Substitutions in a minibinder against a SufE family protein

The target was a SufE family protein from Chlamydiia, a member of a family known for transferring sulfur during iron-sulfur cluster assembly.

Target sequence: MDNSSCLAKQDQLKKLFEGLPSQEERYQKIIAMGRAAKPLDACKRTEDRLVPGCQSLLYLDVSLIDGRLFLQAYSDALISSGLAELLIQVYQGEPPQSVIHCPPLFLKELGILSSLSPSRANGLKSLYEKLQKESLKFIASPL

Starting binder, 67 residues: SVDEQIQILDKKIDKNEEKYEAKKRKLEKTIKDEKKARKAIRKAQDKMAKKNKKLLDQIELAIFENN

Here is the predicted structure of the unmutated complex.
């Protein structure tokens, strides 16, 4: 059980944001990530996938394929899709245990949580909590 | 500046979330049926998200029109 893949992904994401001097430039990159992500299919945008308490409509699907996470999200706001993609890129293809044992510390290190409004920080927290809850179901269930 | 516009819009979004959180806490205390409470809280969340959609679109517009 090795967190090195998850930590390397966090380091790669940190490097993408290094040297961006303004909040505008950081948001440009976040929005671009949201645009590049394949959105969750409309038929899967169900109530059980809704992230509770998020400042925008945000759906997260958490599946397990061959013991590894397969994550998809949708939001009607590109900023929210991009923020979700930050977390998705860290945990995509990782075992569900990584969500528990490899928390997304890169968000603090980038100053994203401290430079974001409270609503966006809370939205990211709600998303991560939903990812944790869904991942725990896979860990607790033998199959 | 674009950063200042983002901050103003984010403060409005934060205010909407404060109202939502206050509403959620009240609903949790006053509605005993767990299923009914979840439905009411979901309606409050939907109202917040609708208000915020316009503000988030304005942030995106400010970012793209100045580039």
């Amino acid at each position: 059980m090795d967190n090195s893949s998850c930590l390397a992904k966090q380091d790669q994401l940190k490097k993408l944001f290094e040297g961006l001097p303004s909040q505008e430039e950081r948001y440009q990159k976040i929005i671009a990530m949201g645009r590049a992500a394949k959105p969750l299919d409309a038929c899967k945008r169900t109530e059980d996938r809704l992230v509770p308490g998020c400042q925008s409509l945000l759906y997260l699907d958490v599946s397990l394929i061959d013991g590894r996470l397969f994550l998809q999200a949708y939001s009607d706001a590109l900023i929210s899709s991009g923020l979700a993609e930050l977390l998705i890129q860290v945990y995509q293809g990782e075992p569900p245990q990584s969500v528990i044992h490899c928390p997304p510390l890169f968000l603090k290190e980038l100053g994203i949580l401290s430079s974001l409004s409270p609503s966006r920080a809370n939205g990211l927290k709600s998303l991560y909590e939903k990812l944790q809850k869904e991942s725990l179901k896979f860990i607790a269930s033998p199959l | 500046s674009v950063d200042e516009q983002i901050q103003i819009l984010d403060k409005k979004i934060d205010k909407n979330e404060e109202k939502y959180e206050a509403k959620k806490r009240k609903l949790e205390k006053t509605i005993k049926d767990e299923k009914k409470a979840r439905k009411a809280i979901r309606k409050a969340q939907d109202k917040m998200a609708k208000k915020n959609k316009k503000l988030l679109d304005q942030i995106e517009l400010a970012i793209f029109e100045n580039n």

The site on the target comprised a helical stretch from Gln23 to Arg35, the region from Glu47 to Leu57, and patches at Asp76 to Ile79 and Ser117 to Asn122. The binder laid two helices across it. All complexes described here were computer models, and every outcome was a prediction drawn from them rather than a measurement. Each step was made on the running best, initially the starting design, and compared with it.

Step 1, p.Asp3Leu + p.Ala49Val + p.Glu60Leu + p.Phe64Asp, scored far below the starting design. The binder's Asp3 had hydrogen bonded to the target backbone at Gln23 and Glu24, and its Glu60 had done so at Leu78 and Ile79. Leucine side chains cannot make such bonds, but the variant could not be placed reliably, and no single substitution could be blamed.

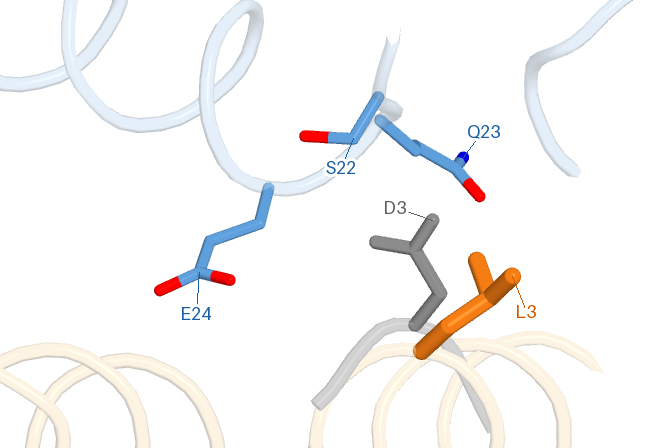
The p.Asp3Leu substitution overlaid on the earlier pose, with the old side chain gray, the new one orange, and target Ser22, Gln23 and Glu24 blue. Each close-up shows one of several predicted models, with close polar atoms joined by dashes; only those that persist from model to model count as bonds in the text.

Step 2, p.Asp10Gly, was predicted to be severely damaging. Binder Asp10 had rested against target Ser117 and formed a salt bridge with Arg120, whereas the variant had no dependable binding position. Glycine removed those side-chain interactions and may also have loosened the first helix.

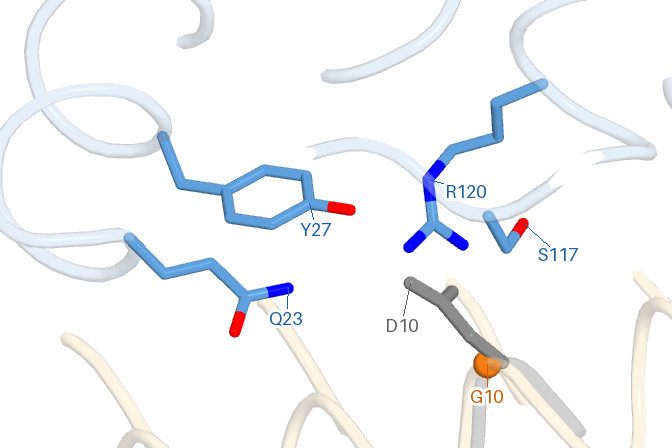
The p.Asp10Gly substitution beside target Tyr27, Ser117 and Arg120.

In step 3, p.Ala49Met + p.Ile63Leu scored below the running best. Binder Met49 reached target Leu57 as well as Ser56, and binder Leu63 added Glu24 to the existing contacts with Tyr27 and Gln28. However, binder Gln45 lost its hold on target Val51 and Pro52, suggesting that local gains came at a cost elsewhere.

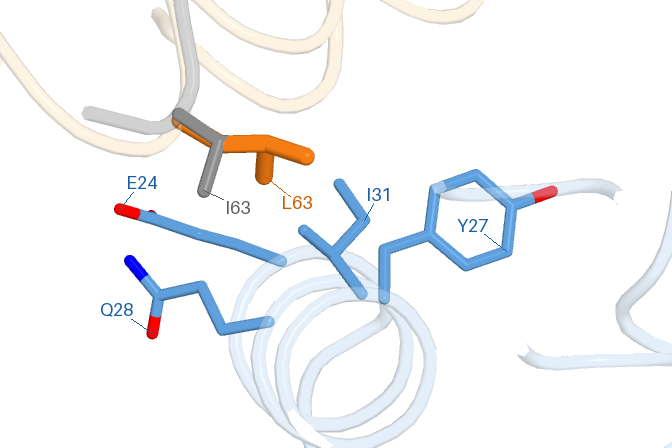
The p.Ile63Leu substitution with target Glu24, Tyr27, Gln28 and Ile31.

Step 4 combined p.Gln7Tyr + p.Asp14Tyr + p.Leu56Thr + p.Ile63Ser and scored far below the running best. No trustworthy complex emerged. Binder Asp14 had hydrogen bonded to target Ser117 and Ser119, while binder Leu56 and Ile63 had supplied nonpolar packing. Losing either kind of interaction could have contributed.

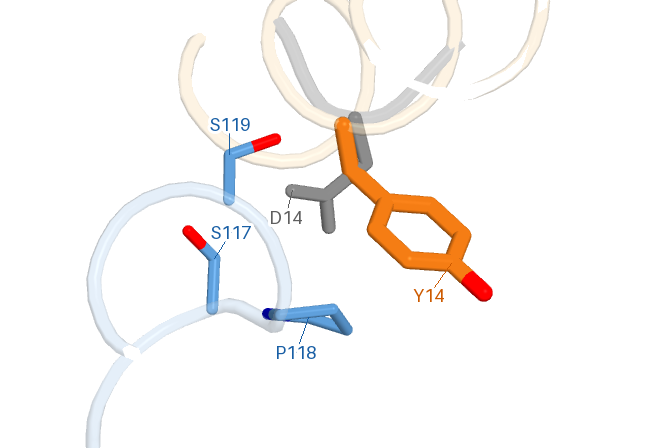
The p.Asp14Tyr substitution overlaid on the earlier pose, near target Ser117, Pro118 and Ser119.

Step 5, p.Gln45His, was predicted to be tolerated, scoring about level with the running best, and was not kept. Binder Gln45 had hydrogen bonded to the backbone of target Val51 and Gly53. Histidine bonded to the backbone of Cys54 instead, apparently trading one grip on the loop for a comparable one.

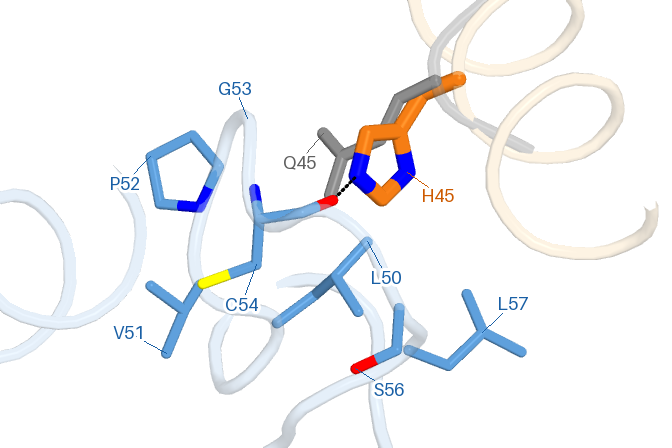
The p.Gln45His substitution against target residues Leu50 to Leu57.

In step 6, p.Asp10Glu + p.Asp46Phe scored above the starting design and became the running best. The binder's longer Glu10 kept the salt bridge to target Arg120 and added hydrogen bonds to Tyr27 and Ser117. Binder Asp46 had lacked a stable partner, whereas Phe46 lay against target Leu50 and Leu57, a nonpolar pair suited to an aromatic ring. Either substitution, or both, could have produced the gain.

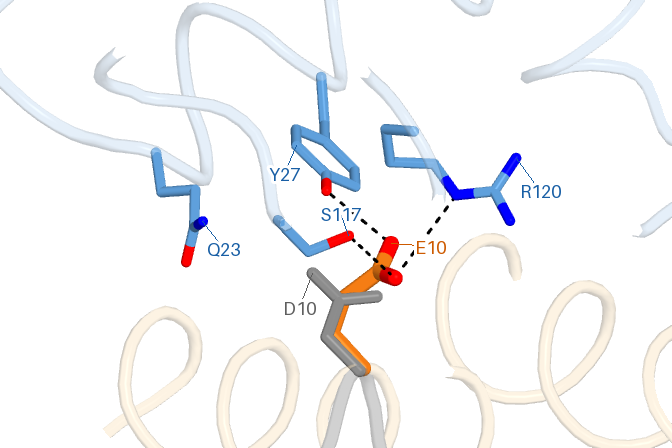
The p.Asp10Glu substitution among target Tyr27, Ser117 and Arg120.

Step 7, p.Ile6Met + p.Leu56Met + p.Ile63Arg + p.Phe64Ala, was predicted to be damaging. Binder Arg63 formed a salt bridge with target Glu24, and binder residue 56 shifted from target Ala77 to Gln55 and Ser56. Meanwhile, binder positions 6 and 64 lost their steady contacts, which may have outweighed the new charge pair.

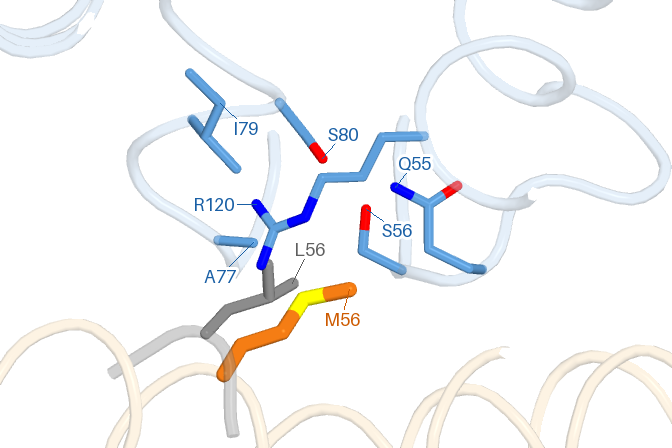
The p.Leu56Met substitution near target Gln55, Ser56 and Ala77.

With p.Asp3Gly + p.Ile6Arg, step 8 scored below the running best. Binder Arg6 paired with target Glu24, but binder Gly3 lacked the aspartate's hydrogen bonds to the backbone of Gln23 and Glu24. Those bonds may have made Asp3 useful despite the nearby negative charge on the target.

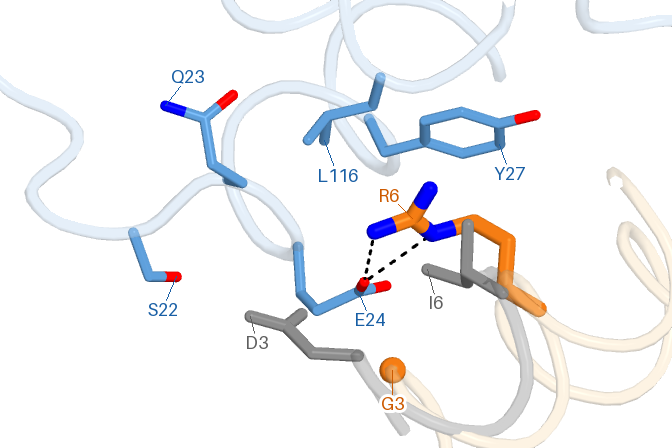
The p.Asp3Gly + p.Ile6Arg substitutions beside target Gln23, Glu24 and Tyr27.

Step 9, p.Asp14Glu + p.Ile59Trp, scored on a par with the running best and was not carried forward. Binder Trp59 kept the isoleucine's contacts with target Tyr27 and Ile79 and extended to Ile31 and Arg120. Binder Glu14, however, let go of target Pro118 and Ser119. A gain and a loss may have cancelled.

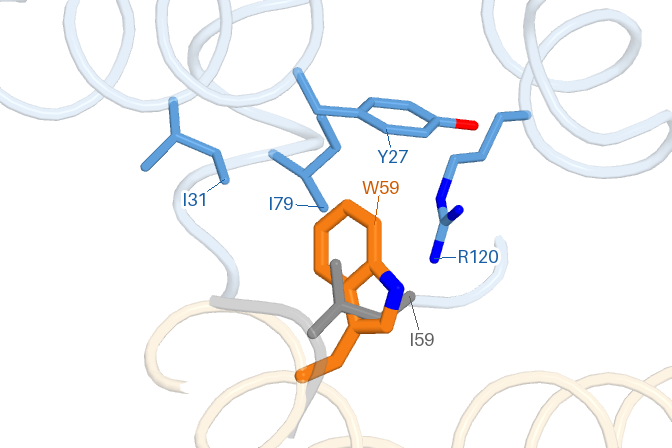
The p.Ile59Trp substitution with target Tyr27, Ile31, Ile79 and Arg120.

In step 10, p.Leu56Lys was predicted to be strongly damaging. Like leucine, the binder's lysine touched target Ala77, and it added hydrogen bonds to target Ser56 and Ser80. Contacts alone therefore did not explain the drop. A plausible cause was the positive charge introduced near target Arg120.

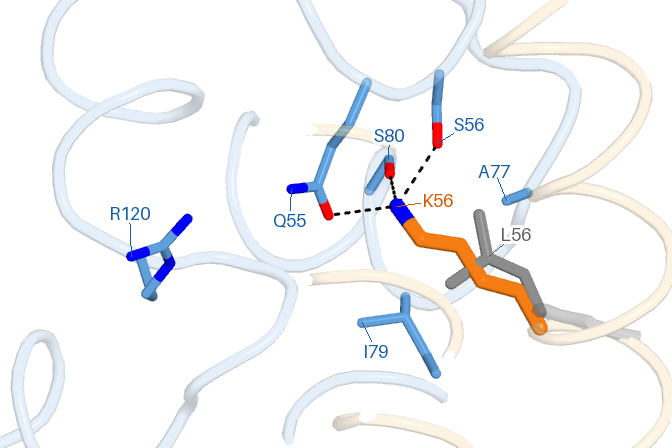
The p.Leu56Lys substitution among target Ser56, Ala77, Ser80 and Arg120.

Step 11, p.Ile13Trp, scored far below the running best. Binder Ile13 had only grazed target Gln55, Ser119 and Arg120, yet the tryptophan variant had no convincing placement. Light contact need not mean spare room, and the large ring probably did not fit.

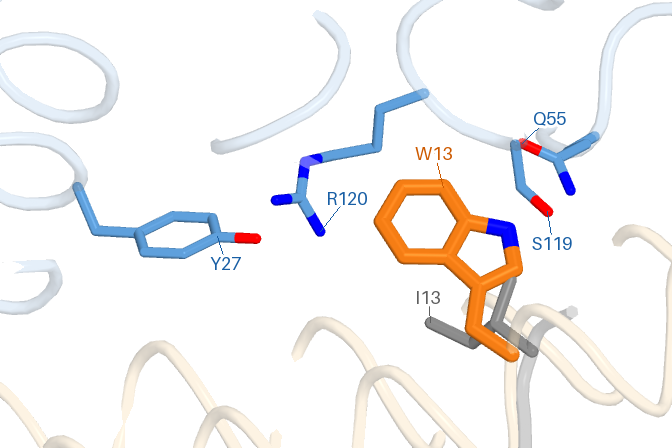
The p.Ile13Trp substitution near target Gln55, Ser119 and Arg120.

In step 12, p.Leu56Asp was predicted to be advantageous and joined the running best. Binder Asp56 preserved the contact with target Ala77, hydrogen bonded to target Ser56 and formed a salt bridge with Arg120. Together with the lysine result, this single substitution suggested that a seemingly nonpolar position actually favored a negative charge.

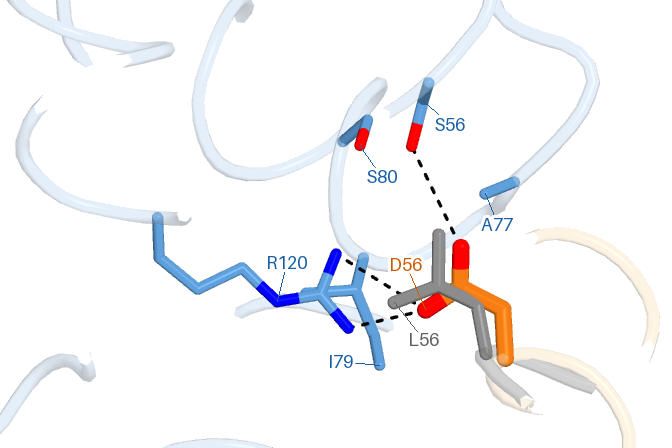
The p.Leu56Asp substitution among target Ser56, Ala77 and Arg120.

Step 13, p.Glu10Asp + p.Gln45His, was predicted to be tolerated, with no clear change, so the running best stayed. Binder Asp10 still engaged target Tyr27 and Arg120, and binder His45 again bonded to the backbone of target Cys54. Either acid seemed to serve at position 10, hinting that Phe46 had mattered in step 6.

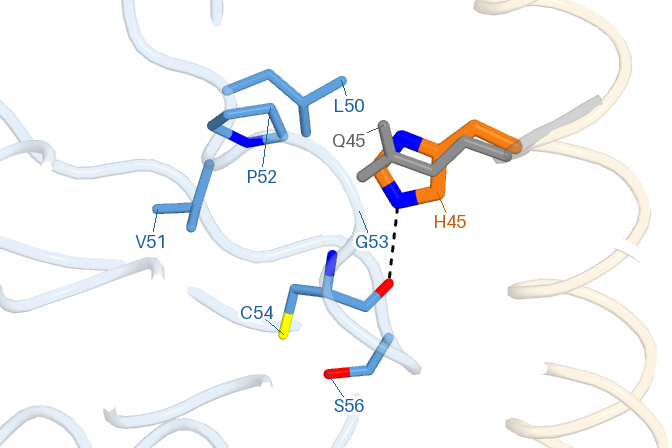
The p.Gln45His substitution beside target Leu50, Pro52, Gly53 and Cys54.

Step 14 introduced p.Ile6Phe + p.Glu17Gln + p.Tyr20Leu + p.Gln45Met and scored far below the running best. Binder Met45 touched target Pro52 but could not replace glutamine's bonds to the loop backbone, and binder Leu20 lost the tyrosine's contact with target Gly53. Hydrogen bonds from binder positions 3 and 17 also disappeared, so the damage may have had several sources.

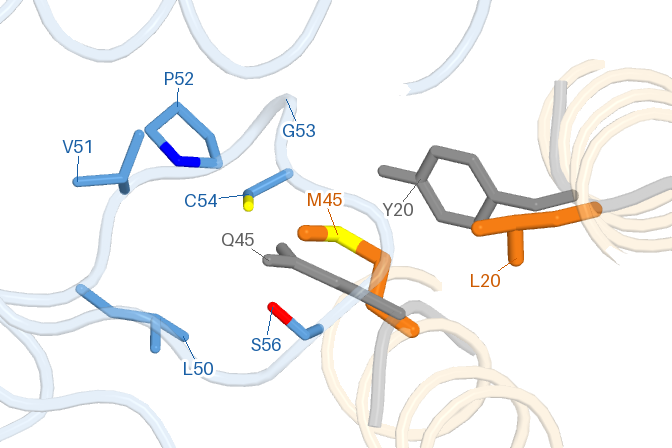
The p.Tyr20Leu + p.Gln45Met substitutions near target Val51, Pro52 and Gly53.

Step 15, p.Asp56Tyr, was predicted to be highly damaging. The binder's tyrosine lay against target Gln55, Ser56, Ala77 and Arg120, but the salt bridge was gone, and binder Ile59 lost contact with target Ile79. Bulk appeared to be a poor replacement for a compact acid.

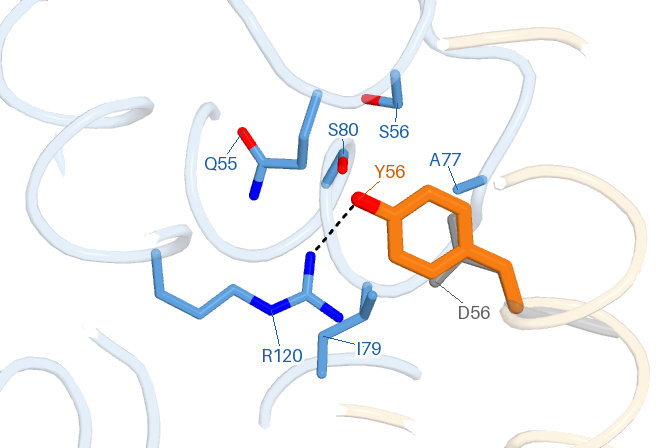
The p.Asp56Tyr substitution with target Gln55, Ser56, Ala77 and Arg120.

In step 16, p.Asp56Leu + p.Phe64Met scored below the running best. Binder Met64 leaned on target Arg35, while the restored leucine touched Ala77 without bonding to target Ser56 or Arg120. As the mirror image of step 12, the reversion was the likely cause.

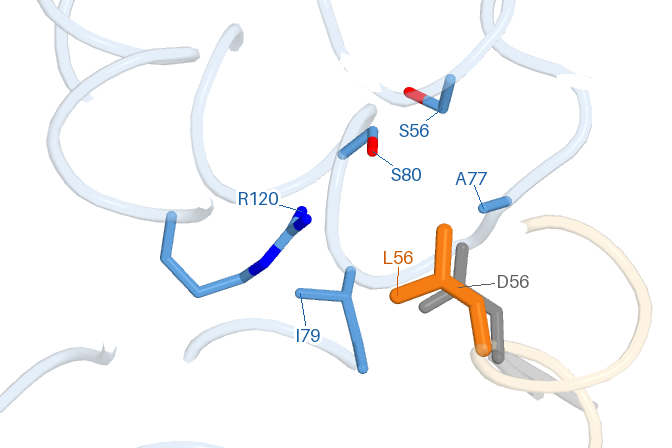
The p.Asp56Leu substitution beside target Ser56, Ala77 and Arg120.

Step 17, p.Glu10Asn + p.Gln45His + p.Ala49Ile + p.Leu61Glu, scored about even with the running best and was set aside. Binder Asn10 hydrogen bonded to target Tyr27 and Arg120, suggesting that a neutral polar group could stand in for the acid. Binder Ile49 met the same target residues as alanine, Ser56 and Leu57. The binder's His45 bonded to the loop backbone as before, and its position 61 remained out of steady contact.

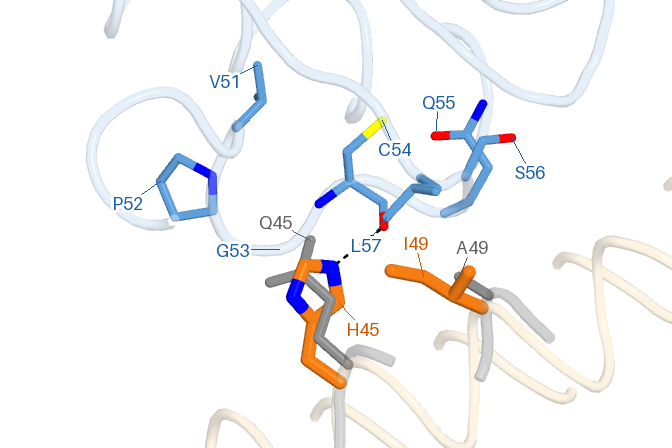
The p.Gln45His + p.Ala49Ile substitutions against target Gly53, Cys54, Ser56 and Leu57.

In step 18, p.Glu10Asp + p.Glu17Phe + p.Arg42Leu + p.Gln45His scored above the running best and replaced it. Binder Phe17 gave up hydrogen bonds to target Ser119 and Asn122 but spread across both residues and Gly53, Cys54 and Gln55. Binder Leu42 touched target Glu47 without the former salt bridge, and binder His45 bonded to the backbone of target Cys54 and Ser56. Because the substitutions at 10 and 45 had been neutral in step 13, the gain probably involved Phe17, Leu42 or their interplay with the others.

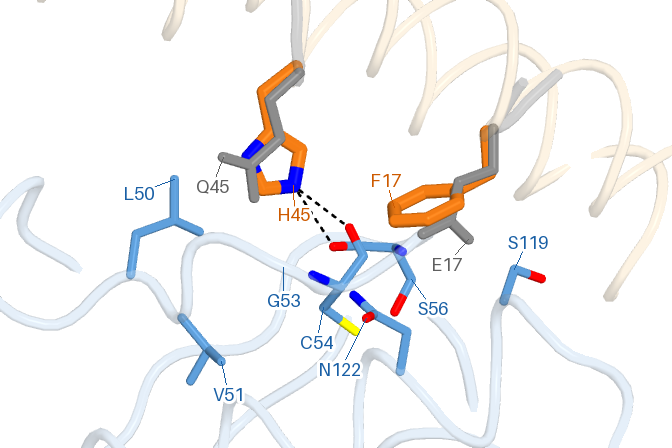
The p.Glu17Phe + p.Gln45His substitutions with target Gly53, Cys54, Ser56, Ser119 and Asn122.

The best design overall carried p.Glu17Phe + p.Arg42Leu + p.Gln45His + p.Asp46Phe + p.Leu56Asp, with position 10 back at aspartate. It scored far above the starting design.

Final sequence: SVDEQIQILDKKIDKNFEKYEAKKRKLEKTIKDEKKARKAILKAHFKMAKKNKKLDDQIELAIFENN

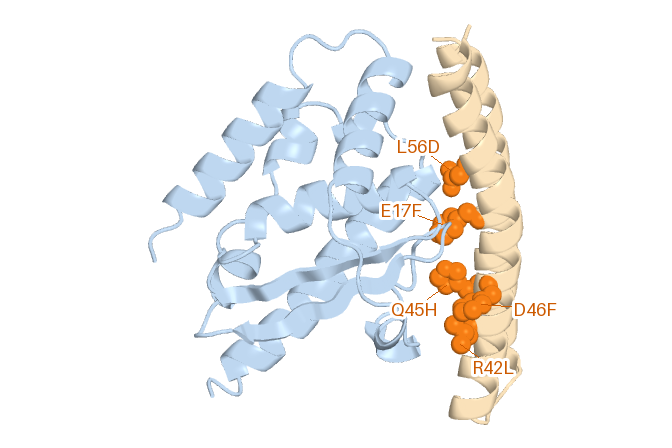
The whole final complex, with the target pale blue, the binder pale orange, and side chains that differ from the start as orange spheres.

The predictions favored a binder that met target Arg120 from both helices, with aspartate at position 56 and an acid at position 10, where asparagine was also tolerated in combination. They favored glutamine or histidine at binder position 45, hydrogen bonding to the target's loop backbone. The best design also placed Phe46 on target Leu57, Phe17 across the target's Gly53 and Ser119 regions, and Leu42 beside target Glu47, although none of these was tested alone. The binder's Asp3, Asp14 and Glu60 kept hydrogen bonds to the target backbone, while its Ile6, Ile59 and Ile63 provided nonpolar packing around target Tyr27.

The predictions most clearly disfavored glycine at binder position 10, tryptophan at 13, and lysine or tyrosine at 56. Combinations that removed the hydrogen bonds of binder Asp3 altogether, or placed arginine opposite target Glu24, also fared poorly. Additional contacts seemed to help only when the side chain's charge and size suited the surface it faced.